Minibinder design against a flowering-plant 14-3-3 domain-containing protein

The starting design is an 88-residue, three-helix minibinder set against a largely helical 14-3-3 target.

Target sequence: MASTTAEADLPPTHPIRLVLALNFSVFYYEILNSSERACHLAKQAFDEAISELDSLSEESYKDNTLIMQLLRDNLTL

Starting design: SLRREVRILRRELRILVSLMEDALRNNPGMDPEFRGLVEEDIALVRDFISAVPEDISARRLMKLMKSHARKLQGIVERMRAVKRRLAQ

This is the structural model for those sequences.
Amino acid sequence: MASTTAEADLPPTHPIRLVLALNFSVFYYEILNSSERACHLAKQAFDEAISELDSLSEESYKDNTLIMQLLRDNLTL
Amino acid sequence: SLRREVRILRRELRILVSLMEDALRNNPGMDPEFRGLVEEDIALVRDFISAVPEDISARRLMKLMKSHARKLQGIVERMRAVKRRLAQ
Repeated sequence: MASTTAEADLPPTHPIRLVLALNFSVFYYEILNSSERACHLAKQAFDEAISELDSLSEESYKDNTLIMQLLRDNLTL
Repeated sequence: SLRREVRILRRELRILVSLMEDALRNNPGMDPEFRGLVEEDIALVRDFISAVPEDISARRLMKLMKSHARKLQGIVERMRAVKRRLAQ
């Protein structure tokens, strides 16, 4: 697998931020019923990920897509 | 660095567990089925924290984050179904 350099240069920081945003948005929206805060968290994470899509490898793009789709679903609530 | 970001991830998720536990304590009248789903969410987050050491590789972390996100979405869909039923 020849992606070791790309993995070292592109840490999963953005996926980490997406996963945090997903977990906290679920808490605020589904458990606390605070839709404004949940939407802000999801939108911020989604916009951040979009701004970096052009620089992602195809493998990184696929990895982010699942989490981004779940965040987008929260934005439409 | 990845190690620092993983420290932040673990810390924030521990805070989230505490917030969910507070929500259970602060709402003793919560619908029992919904309470069970909140407890499943807590367990899922705790299991994820246990599976992610600070020295985890980026590749392994991504696999665990995707698995976690899929399981979380399953819980969310069940939470939404309970809420729809209770709102009728």

Binder helix 1 runs along the target from Pro12 to Ile31, helix 2 touches target Ile31, and helix 3 reaches across to the target's Asp63 to Leu77 stretch. All structures and binding effects here are a model's estimates, not measurements. Each round mutates the template, meaning the best design so far, and is compared with it.

Round 1. Alanine in place of binder Val6, aspartate in place of Phe34 and alanine in place of Lys66 are predicted to lower affinity sharply. The variant cannot be placed reliably on the target. It gives up the side chains that covered target Ile31 and formed a salt bridge with target Asp63, but their effects cannot be separated.

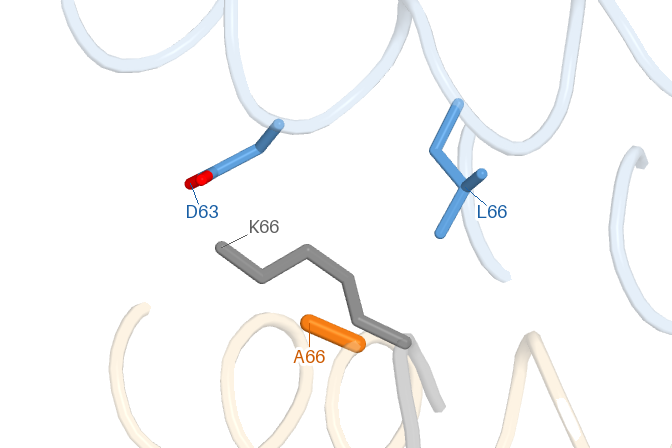
Alanine in place of Lys66, overlaid on the earlier pose near target Asp63 and Leu66, with the old side chain gray, the new orange and target residues blue. Here and below, any dashes link polar atoms that lie close in one sampled model; only those that persist from model to model count as bonds in the text.

Round 2. With arginine in place of Leu13, leucine in place of Val38 and serine in place of Arg70, the binder is expected to bind far less tightly. Leu38 still meets target Ile31, but Arg13 loses target Asn23 and Ser70 lets go of target Leu66. A charge against the nonpolar target Leu20 may add to the cost.

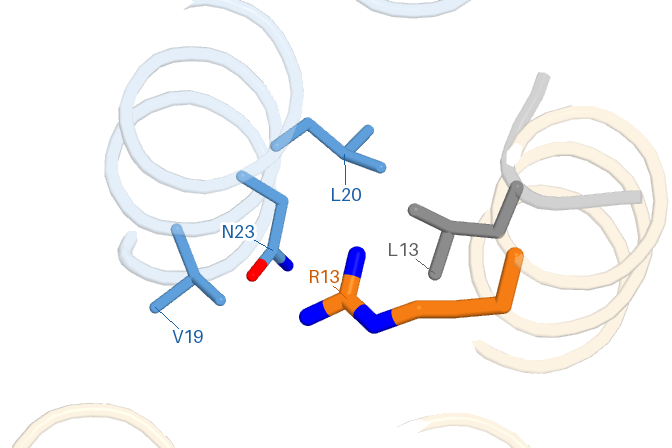
Arginine in place of Leu13, with target Val19, Leu20 and Asn23.

Round 3. Tryptophan in place of Asp41 improves predicted affinity over the template. The aspartate only grazed target Val26 and Ile31. The indole lies against both, reaches target Phe27 and hydrogen-bonds to target Asn23. A large ring with a donor plausibly suits this nonpolar patch and its polar edge, outweighing some packing lost by binder Leu72, Val76 and Met79. This becomes the template.

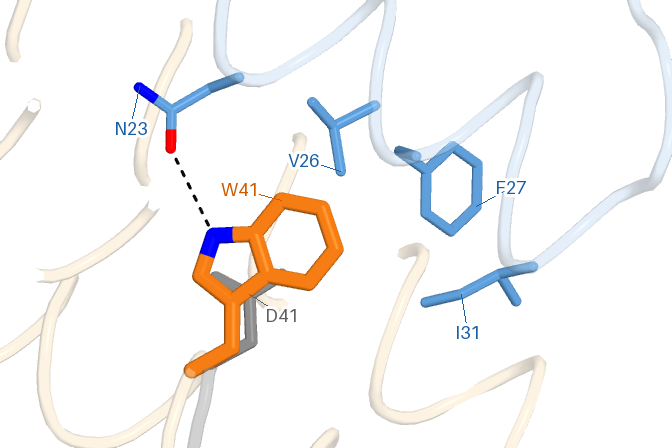
Tryptophan in place of Asp41, with target Asn23, Val26, Phe27 and Ile31.

Round 4. Valine in place of Leu72 has essentially no modelled effect on binding. The shorter side chain keeps target Leu22 and releases Asn23, while binder Val76 picks up target Asn74. Leucine's extra reach seems dispensable. The template is unchanged.

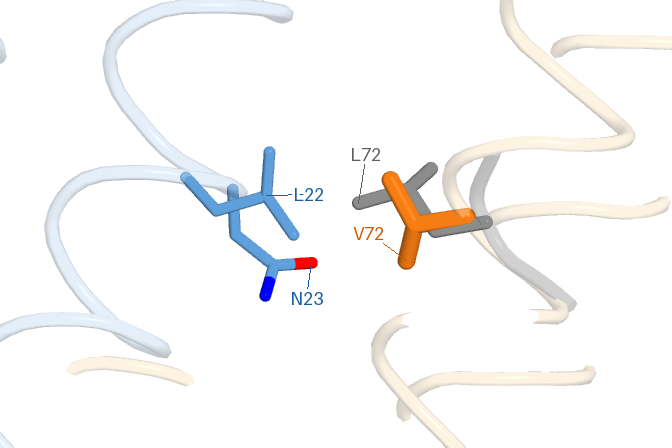
Valine in place of Leu72, with target Leu22 and Asn23.

Round 5. Aspartate in place of Glu5, methionine in place of Leu9 and isoleucine in place of Ala69 are predicted to lower affinity. Asp5 trades target Thr13 and a salt bridge with Arg17 for Leu10 and His14. Met9 keeps leucine's partners. Ile69 presses against target Val19, Leu22, Ile67 and Leu70, while binder Gln73 and Arg80 lose contacts with target Asn74, possibly because the bulk displaces helix 3.

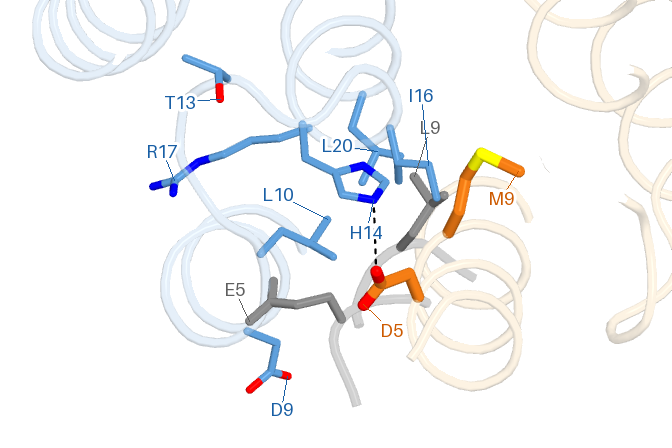
Aspartate in place of Glu5 and methionine in place of Leu9, with target residues including Thr13, His14, Ile16, Arg17 and Leu20.

Round 6. With proline in place of Val76, lysine in place of Arg80 and proline in place of Lys83, the modelled binder holds less tightly. Lys80 preserves the salt bridge to target Glu30 but loses target Asn74, and Pro83 abandons Glu30. Pro76 still touches target Val26, though the prolines may distort the helix.

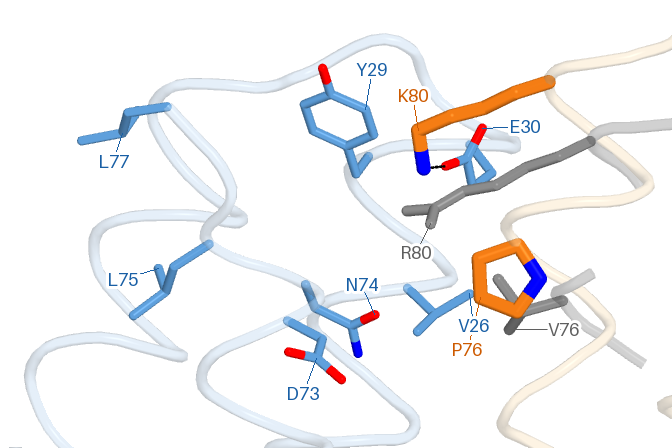
Lysine in place of Arg80 and proline in place of Val76, with target residues including Val26, Glu30 and Asn74.

Round 7. Glutamine in place of Leu19, valine in place of Lys66 and serine in place of Gln73 improve predicted affinity. Gln19 stays on target Phe27, and Ser73 keeps the hydrogen bond to target Asn74 while leaving Leu70. Val66 exchanges the salt bridge with target Asp63 for added packing on Ile67. That nonpolar contact may help, but no mutation is isolated. All three enter the template.

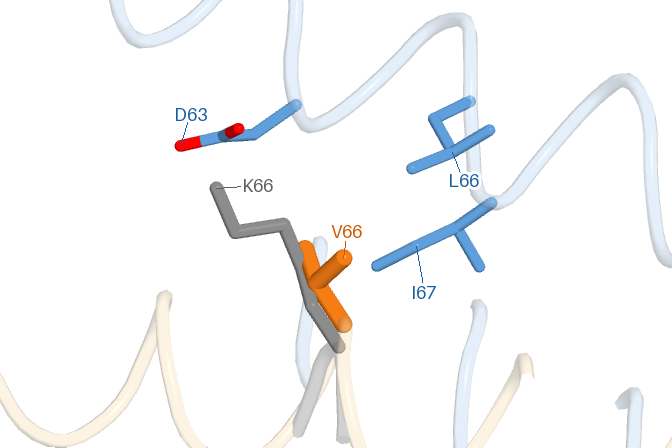
Valine in place of Lys66, with target Asp63, Leu66 and Ile67.

Round 8. Glycine in place of Ala69, serine in place of Val76 and aspartate in place of Lys83 are highly unfavorable for predicted binding. No dependable binding mode emerges. Asp83 would put like charges together where lysine paired with target Glu30, glycine could loosen helix 3, and serine offers target Val26 little nonpolar surface.

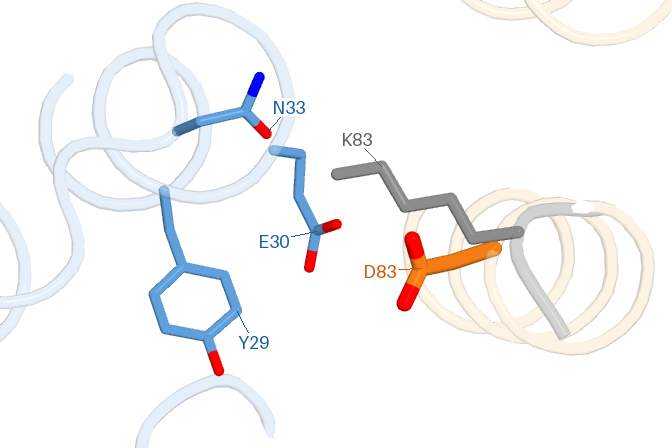
Aspartate in place of Lys83, overlaid on the earlier pose near target Tyr29, Glu30 and Asn33.

Round 9. Alanine in place of Val76 is predicted to preserve affinity. It still touches target Val26 but no longer Asn74, and binder Arg80 shifts its packing from target Asn74 to Glu30. Valine's branches apparently add little. The template stays.

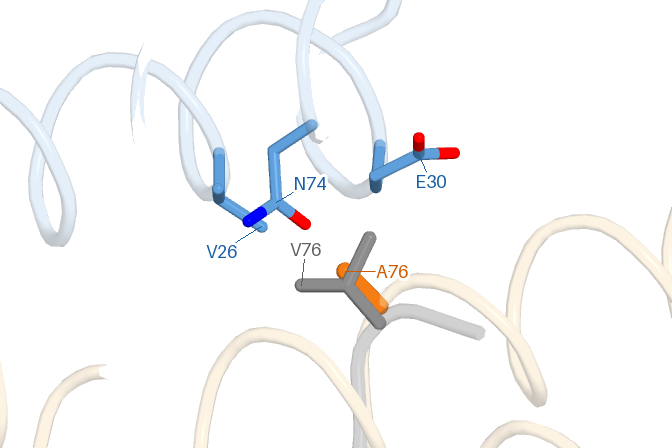
Alanine in place of Val76, with target Val26, Glu30 and Asn74.

Round 10. With asparagine in place of Glu12, valine in place of Ala23 and alanine in place of Val76, the binder is expected to bind about as tightly. Asn12 remains on target Leu20. Val23 gains packing on target Phe27 and Ile31, while Ala76 and Val66 lose some contact. Gains and losses may cancel, and none is carried forward.

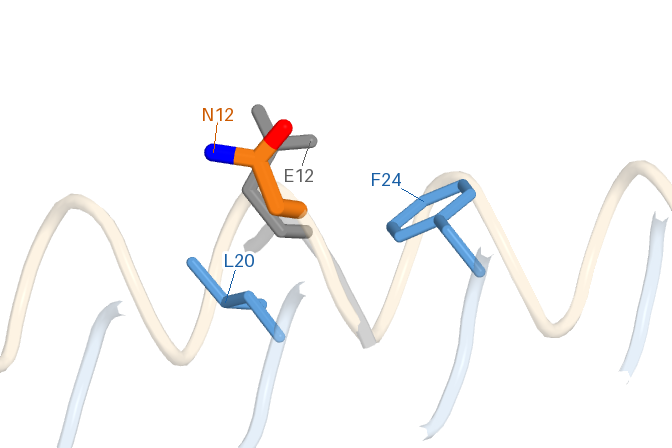
Asparagine in place of Glu12, with target Leu20 and Phe24.

Round 11. Glycine in place of Asp55, leucine in place of Met65 and valine in place of Leu72 raise predicted affinity. Gly55 sits in a loop without lasting target contact. Leu65 covers target Pro15, Ile16 and Val19 as methionine did, and Val72 keeps target Leu22. Binder Leu61 gains target Pro12, and Ala69 settles on target Ile67. Since Val72 alone was neutral, the benefit may come from a more accommodating loop, a less flexible side chain at 65, or the combination. This becomes the template.

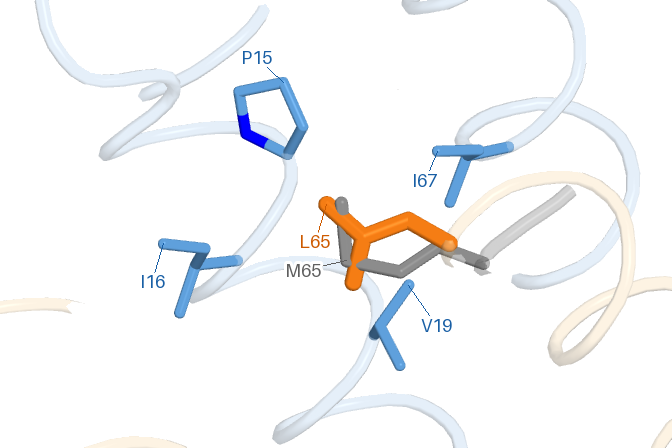
Leucine in place of Met65, with target Pro15, Ile16, Val19 and Ile67.

Round 12. Serine in place of Glu12 is unfavorable for modelled binding. Both touch target Leu20, so the contacts do not explain the drop. Serine may be too short or a poorer helix former, although asparagine was tolerated in round 10's combination.

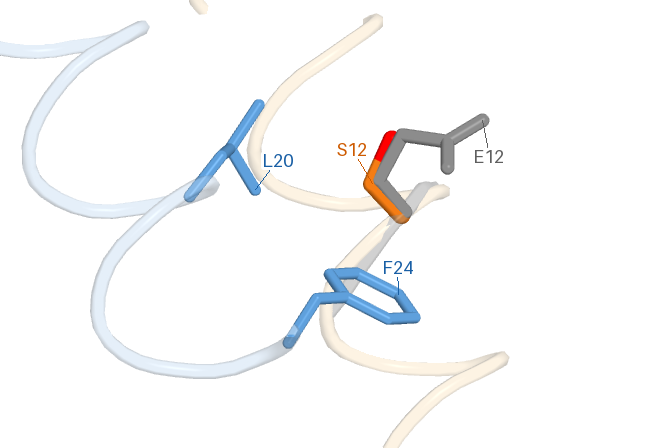
Serine in place of Glu12, with target Leu20 and Phe24.

Round 13. Glutamate in place of Gln19, glutamate in place of Trp41 and asparagine in place of Ser73 are predicted to lower affinity greatly. Glu19 keeps target Phe27, and Asn73 adds target Leu70. Glu41, however, loses the hydrogen bond to target Asn23 and most of the ring's packing. Given round 3, that is the likeliest cause, though binder Leu2 and Leu61 also leave target Pro12.

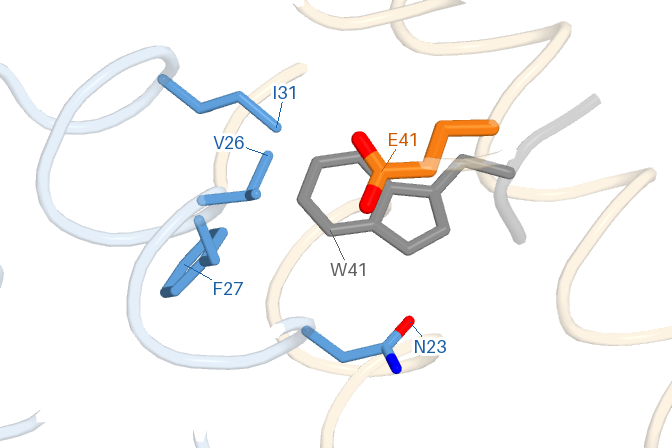
Glutamate in place of Trp41, with target Asn23, Val26, Phe27 and Ile31.

Round 14. With lysine in place of Glu5, leucine in place of Phe34 and histidine in place of Arg80, the binder is expected to bind much less tightly. Lys5 rests on target Leu10 and His14. Leu34 and Trp41 both lose target Ile31. His80 hydrogen-bonds to target Glu30 but drops the salt bridge and target Asn74 and Leu77, presumably lacking arginine's charge and length.

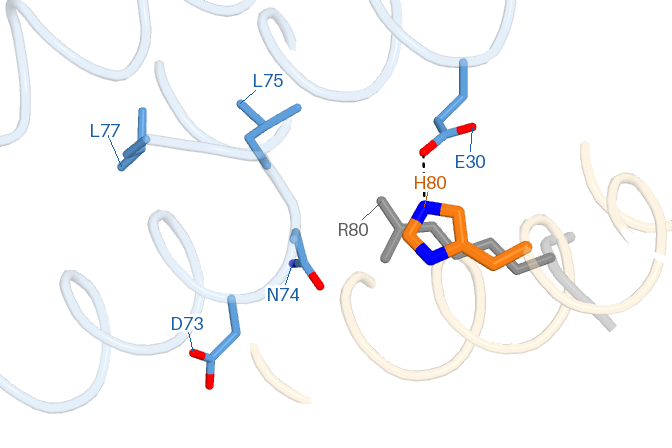
Histidine in place of Arg80, with target Glu30, Asp73, Asn74, Leu75 and Leu77.

Round 15. Histidine in place of Leu13, leucine in place of Phe34 and phenylalanine in place of Leu61 diminish predicted affinity. Phe61 keeps target Pro12 and Ile16, but His13 loses target Asn23, as arginine did. Leu34 and Trp41 again come off target Ile31, suggesting that Phe34 supports that corner of the interface.

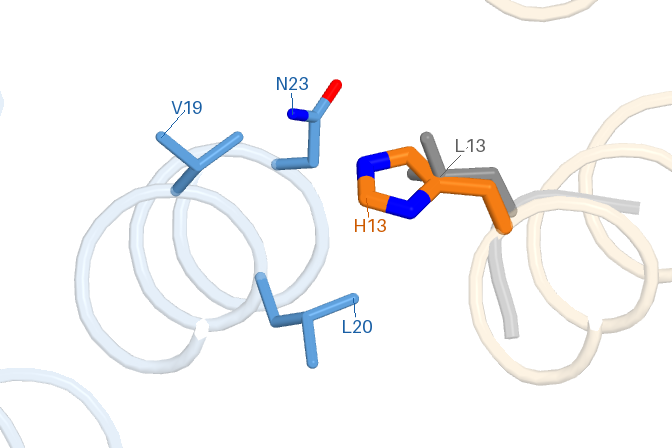
Histidine in place of Leu13, with target Val19, Leu20 and Asn23.

Round 16. Valine in place of Ala69 is strongly unfavorable for predicted binding. It trades target Ile67 for Val19, Leu22 and Leu70, while binder Leu13 loses target Asn23 and binder Leu2 and Leu61 lose target Pro12. As with isoleucine in round 5, a branched side chain probably wedges the binder out of position despite its added local packing.

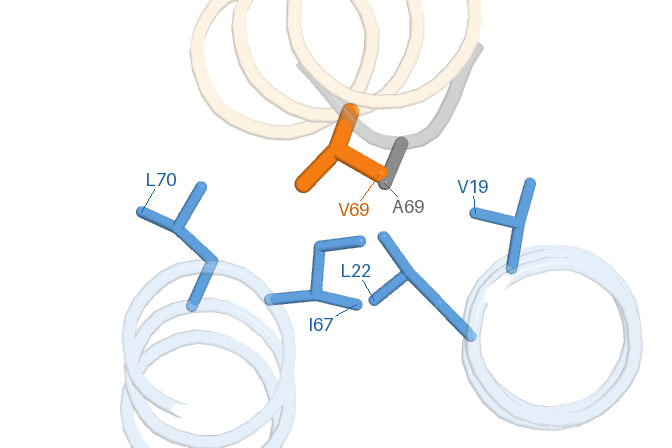
Valine in place of Ala69, with target Val19, Leu22, Ile67 and Leu70.

The best design is the round 11 template, carrying Gln19, Trp41, Gly55, Leu65, Val66, Val72 and Ser73. It is predicted to bind far better than the start, with a confidently modelled interface.

Final design: SLRREVRILRRELRILVSQMEDALRNNPGMDPEFRGLVEEWIALVRDFISAVPEGISARRLMKLLVSHARKVSGIVERMRAVKRRLAQ

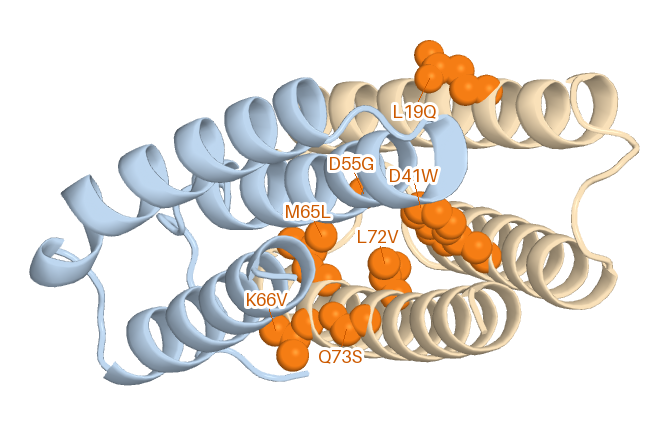
The final complex, with the target pale blue, the binder pale orange and side chains that differ from the start as orange spheres.

The predictions favor a broad nonpolar face with polar anchors. The clearest preference is tryptophan at binder position 41, covering target Val26, Phe27 and Ile31 and hydrogen-bonding to Asn23. Binder Phe34 and Val38 surround target Ile31, while leucines at 9, 13, 16, 61 and 65 cover the target's Pro12 to Phe27 stretch. Binder Val66 meets target Ile67, Ser73 hydrogen-bonds to target Asn74, and the positive charges of Arg80 and Lys83 pair with target Glu30. Binder position 69 does best as alanine, while 72 tolerates valine and 76 alanine.

On single-mutation evidence, the predictions disfavor valine at binder position 69, serine at 12 and aspartate at 41. On weaker evidence from combined mutations, they disfavor polar residues at 13, replacing Phe34, prolines in helix 3 and removing the positive charges that face target Glu30.